# Minibinder mutations at the interface with a Sphingobacterium peptidase

The target is a Peptidase S24/S26A/S26B/S26C domain-containing protein from Sphingobacterium.

Target sequence: MLKLTTTPSKSNVKAKCHYFEAQGNSMNNGKIYNAITDGMVLQCSEVPKDEWSAKIPELIAFSCVFMMYDGDIILKSVYYVSQDCKTITLRSLNSNKKEYPDFEIELANVRTVYIVDKRVI

Starting minibinder: SNTVQVGDTTVTFTRLGDNRYLLRIPRKNDVRPLVIFEFPDVDDVDVDIKPERVGDLIIFTITIRDKDGEVLITVTLEVN

Predicted structure:
């Protein structure tokens, strides 16, 4: 589990928690326009949990961050969403399937879903 | 910058320039969360990062103060 809580003492103090730094090469497809490389800063937006059933099926081919209850934080493309919206098949943009195979997660194990809106270089 | 590590979790606080600061939470994951702070009209800050084990949790309490010692923001990071 990884949980972060901010408590500002003044209204003009800002803490922005919708950013992530990419690690490794699993999302590096070698294409200048959409590769996510090691150290790249990603600006993201959260999908509210009450909107998951409507929005997650629309995220096929989008890059998303999944924060798991076990504390794992996954950055992958959505490849497939089951008809009951209980499982998601995730795909690395890097085409090396030996190193970065597709895998399935259960939404019951996901705490938070973020959409990668843009790469901030 | 100020860095505290407990187990596999490292917390790093870094000045980006002017009024902006970065809290980096590196773990062995595909991504690491970032928090970007903006403190308008504050020249510099002091940061205190205190880890505490509570059962299976590690709790980092990050307190950021101005030069007069006044708390600007408190951040609690809970890791299991």

All structures and binding effects described here are computed predictions, not measurements.

## The binder's fourth strand and the preceding loop

In round 1, the predicted effect of E38Y on binding is detrimental. Binder Glu38, in the fourth strand, pairs its backbone with target Lys14 and forms a salt bridge with target Lys16. Tyrosine lacks the charge for that bridge, a plausible reason why the variant cannot be placed reliably on the target.

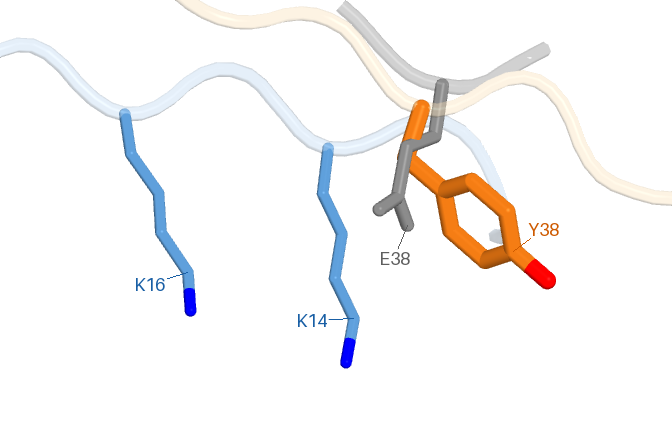
E38Y beside target Lys14 and Lys16, with the old side chain gray, the new one orange and target residues blue. Here and below, any dashes link polar atoms that lie close in one sampled model; a bond that most other predictions lack is treated as absent in the text.

Round 2 introduces D18N/K28R/N29G/L34I, which is predicted to outperform the starting design and becomes the baseline, the best design so far. Binder position 18 makes no lasting contact either way, while Arg28 newly grazes target Gln23, Asp72 and Ile73. Gly29 keeps the backbone hydrogen bond to target Gln23 but loses asparagine's contacts with target Ile73. Ile34 retains leucine's contacts with target Tyr19, Phe20 and Val41, though not Glu21, and binder Val31 now reaches target Val65. No single mutation can be credited.

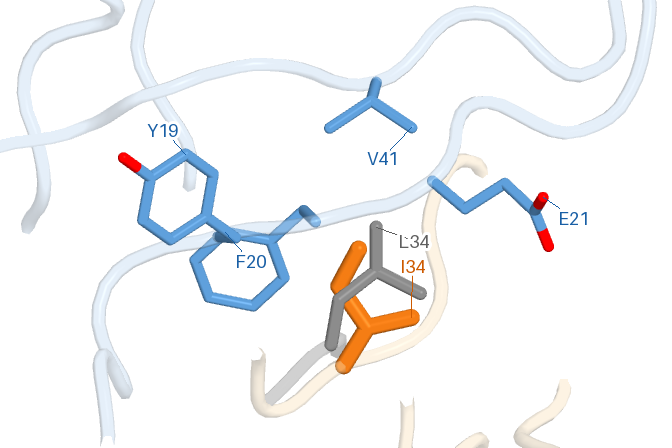
L34I with target Tyr19, Phe20, Glu21 and Val41.

Predicted affinity falls sharply with V31W in round 3. Binder Val31, early in the fourth strand, nestles against target Phe20, Glu21, Val65, Ile73 and Leu75. Tryptophan is probably too large for this mostly hydrophobic site, and no dependable binding mode emerges.

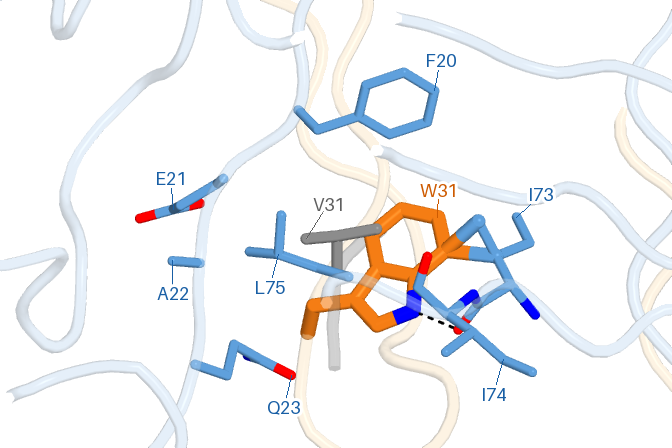
V31W among target Phe20, Glu21, Ile73 and Leu75.

Following D30S/R32D/V35F/V79I in round 4, the modelled complex is much less stable, and its geometry is uncertain. In the baseline, binder Asp30 forms a salt bridge with target Lys76, and binder Arg32 forms one with target Glu21. Serine would remove the first, and aspartate would set like charges together at the second. Phe35 may crowd target Leu4, Ala15 and Cys17, whereas binder Val79 only brushes target Met1 and Leu2. These effects cannot be separated.

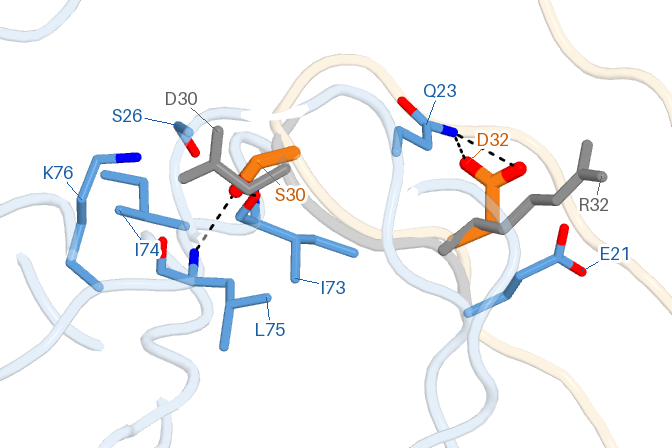
D30S/R32D near target Glu21, Gln23 and Lys76.

The I36S variant of round 5 is expected to bind less tightly than the baseline. Binder Ile36 pairs its backbone with target Lys16 and rests against target Tyr19. Small, polar serine would cover less of that ring and is less suited to a strand, which may explain why its placement is unresolved.

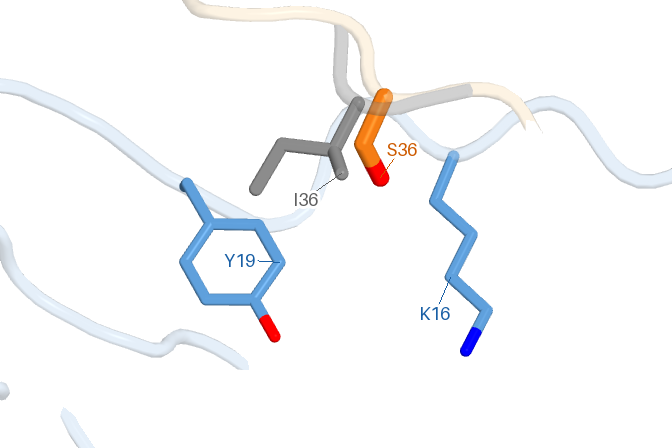
I36S beside target Lys16 and Tyr19.

In round 6, V31M has a strongly detrimental predicted effect, leaving no trustworthy model of the complex. Methionine is hydrophobic like valine, but longer and unbranched. The site around target Phe20, Ile73 and Leu75 therefore seems to select for shape as well as hydrophobicity.

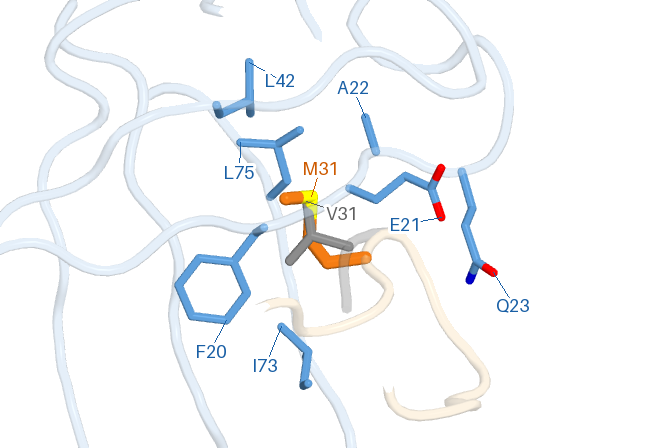
V31M among target Phe20, Ile73 and Leu75.

V31D, in round 7, is predicted to underperform the baseline by a wide margin, again without a settled binding mode. Aspartate is close to valine in size but would bring a charge into the same nonpolar site. Together, the three replacements suggest that binder position 31 needs a compact, hydrophobic side chain.

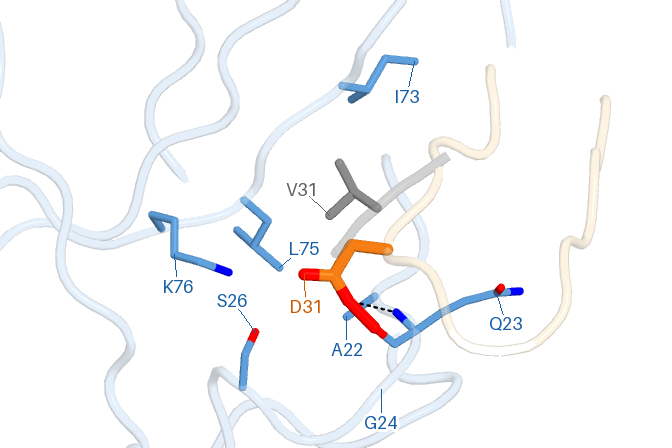
V31D near target Gln23, Ile73 and Leu75.

## The binder's strands and connecting loops

Predicted affinity improves with R20E in round 8, and the mutation joins the baseline. Neither side chain at this position in the binder's third strand touches the target consistently. The only addition is a contact between binder Glu38 and target Lys16, already its salt-bridge partner. The charge reversal may act indirectly, but the contacts do not establish a cause.

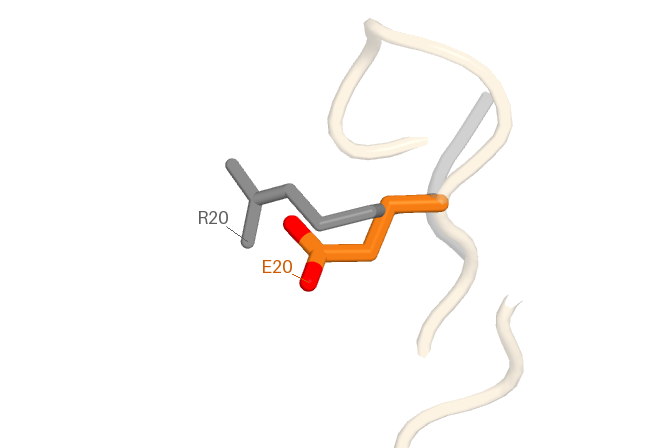
R20E, with no target residue close enough to be drawn.

Following G29H in round 9, the complex is predicted to be less stable. In the binder loop, His29 hydrogen-bonds to the backbone of target Gly71 and leans on target Ile73, but glycine's backbone bond to target Gln23 disappears. Binder Arg27 also loses its hydrogen bonds to target Gln23 and Gly71 and its contact with target Ile73. Histidine appears to displace its neighbor, costing more than it contributes.

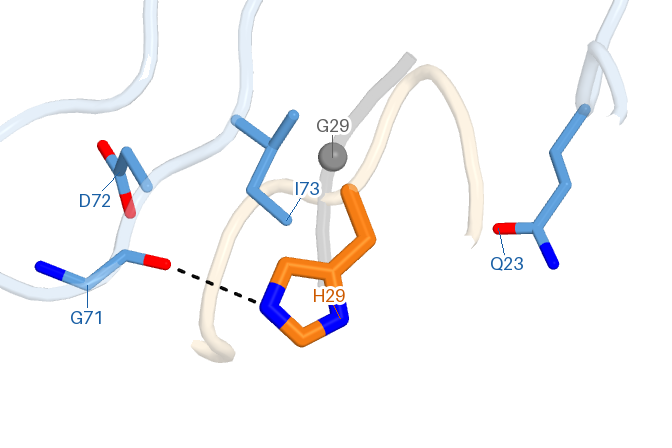
G29H with target Gln23, Gly71, Asp72 and Ile73.

The I34N/F39V/D41V/L72I variant of round 10 should, by prediction, bind far less tightly than the baseline. Asn34 would put a polar amide where isoleucine meets target Tyr19, Phe20 and Val41, and Val39 offers target Val13 less surface than phenylalanine does. Binder Asp41 only skims target Asn12, while binder Leu72, in the seventh strand, pairs with target Ser9 and touches target Lys10 and Val13. Weaker hydrophobic packing is plausible, but the variant's position is uncertain and no mutation is isolated.

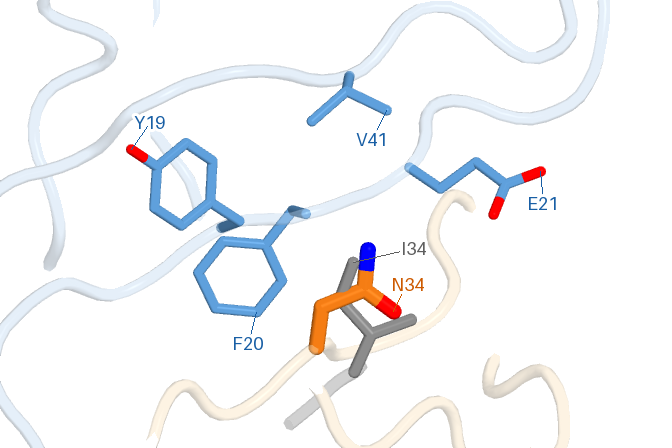
I34N with target Tyr19, Phe20, Glu21 and Val41.

In round 11, the computed effect of G29F/V35I/D41F/L77A is strongly detrimental, and no reliable arrangement is found. Ala77 would remove most of the binder side chain that meets target Leu2 and Leu4. Ile35 adds bulk beside target Leu4, Ala15 and Cys17, and phenylalanines enter the binder loops near target Gln23 and Asn12. Any of these changes could contribute.

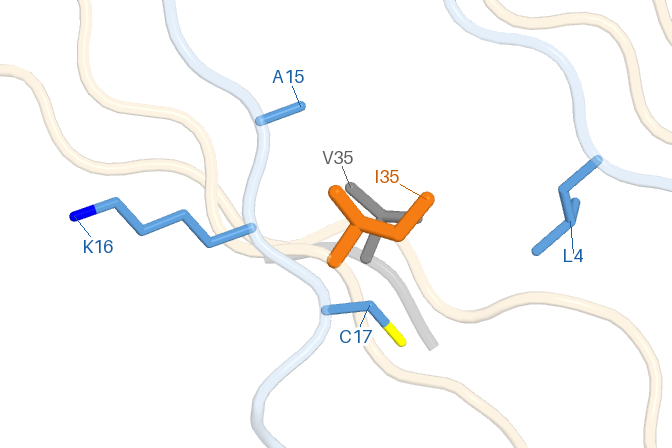
V35I among target Leu4, Ala15, Lys16 and Cys17.

Round 12 combines G29D/D30S/R32V/I73V, which is predicted to fall far short of the baseline and has no well-defined binding mode. As in round 4, the binder gives up the side chains that form salt bridges with target Lys76 and Glu21. Asp29 also restricts a formerly flexible loop position, and binder Val73 offers less bulk to target Pro8 and Val13. The recurrence points to binder positions 30 and 32 without proving either responsible.

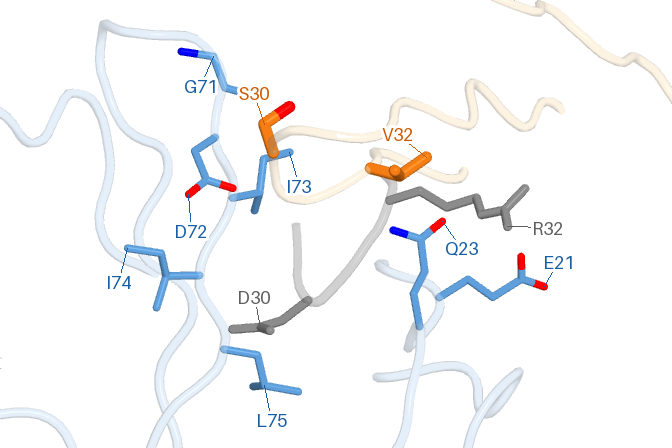
D30S/R32V laid onto the earlier design's pose, near target Glu21, Gln23, Ile73 and Leu75.

Predicted affinity is greatly reduced by V35A in round 13, and the variant cannot be positioned with confidence. Alanine probably leaves a gap where binder Val35 meets target Leu4, Ala15 and Cys17, and it is a poorer strand former. This round isolates the position, whereas the larger phenylalanine and isoleucine appear only alongside other mutations.

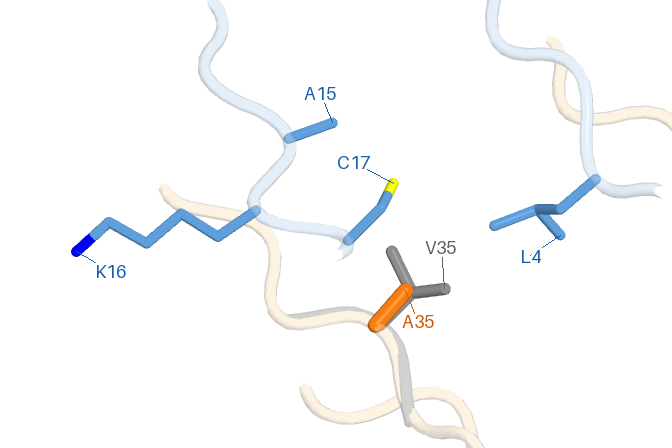
V35A among target Leu4, Ala15, Lys16 and Cys17.

## The loops flanking the binder's fourth strand

Following I25L in round 14, the modelled complex is much more stable, and the mutation is carried forward. Binder Ile25 touches target Leu2, whereas Leu25 reaches target Leu4, and binder Pro26 and Arg28 now meet target Leu2. Binder Arg27 trades its hydrogen bonds to target Gln23 and Gly71, and its contact with target Ile73, for packing against Gln23. Leucine's different branching seems to let the loop cover both target leucines. Since Arg27 loses the same contacts in round 9, that loss alone does not decide the outcome.

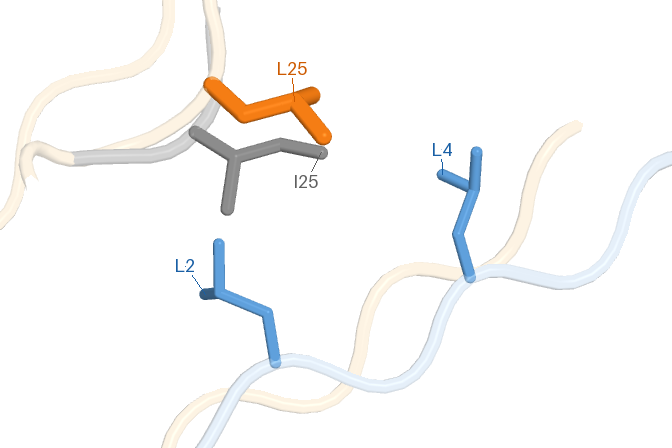
I25L beside target Leu2 and Leu4.

The R28W variant of round 15 is expected to bind far less tightly than the baseline. Like arginine, binder Trp28 touches target Leu2 and Ile73. It also reaches target Met1, Gly71 and Asp72 and hydrogen-bonds to the Gly71 backbone, while binder Val79 loses contact with target Leu2. The rigid ring may disturb nearby packing, but the contacts do not account for so large a decline.

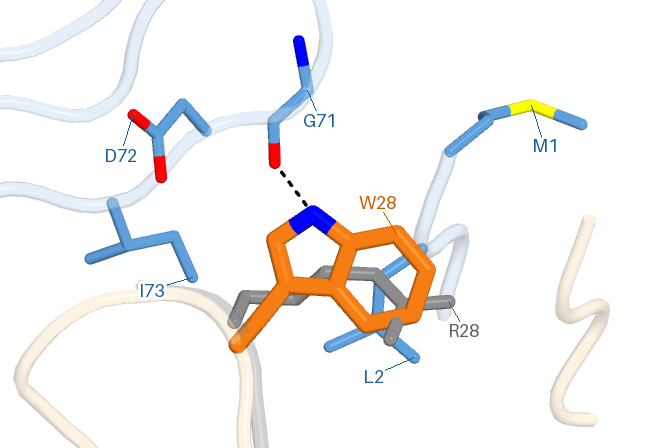
R28W with target Met1, Leu2, Gly71, Asp72 and Ile73.

In round 16, the predicted effect of D41N is strongly detrimental. Binder Asp41, in the loop after the fourth strand, only brushes target Asn12. Asn41 makes no lasting contact, and the binder sits differently on the target. The negative charge may help maintain the loop or its orientation, since so faint a contact hardly explains the result.

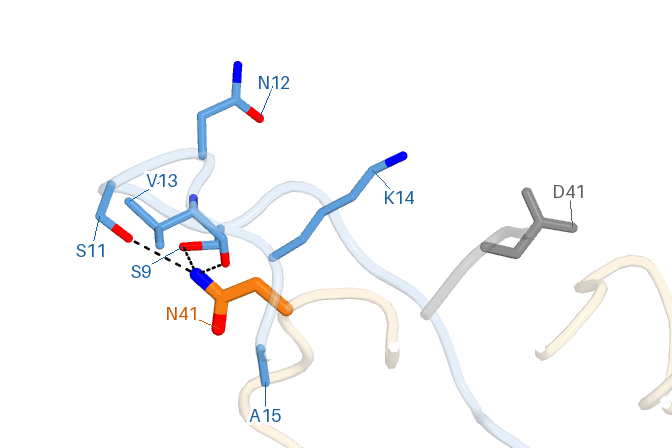
D41N, with the old binder laid onto the new pose, near target Ser11, Asn12, Val13 and Lys14.

## What the target wants from a binder

The best design is that of round 14, carrying D18N/R20E/I25L/K28R/N29G/L34I. It is predicted to bind far better than the starting design, through a confidently modelled interface.

Final minibinder: SNTVQVGDTTVTFTRLGNNEYLLRLPRRGDVRPIVIFEFPDVDDVDVDIKPERVGDLIIFTITIRDKDGEVLITVTLEVN

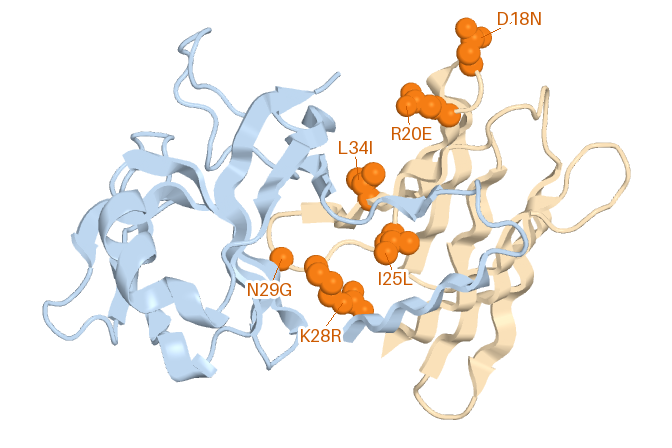
The whole final complex, with the target pale blue, the binder pale orange and side chains that differ from the start as orange spheres.

The predictions favor a binder that pairs its backbone with two target strands: the fourth strand along target Lys14 to Glu21, and the seventh along target Met1 to Ser9. On the binder, they favor compact, branched hydrophobic residues at Val31 and Val35, isoleucine at position 36 against target Tyr19, and leucine at position 25 against target Leu4. Binder Ile34, Phe39, Ile73 and Leu77 supply further nonpolar packing, although none is tested alone.

Among charged binder residues, the predictions favor Glu38 opposite target Lys16, along with Glu20 and Asp41, whose roles remain unexplained. Binder Asp30 and Arg24 form salt bridges with target Lys76 and Glu21, respectively, and binder Arg32 lies against target Gln23, but their individual contributions are not isolated.

The predictions disfavor enlarging or charging binder position 31, shrinking positions 35 or 36, neutralizing positions 38 or 41, and placing aromatic rings at positions 28 or 29, even where a ring adds contacts.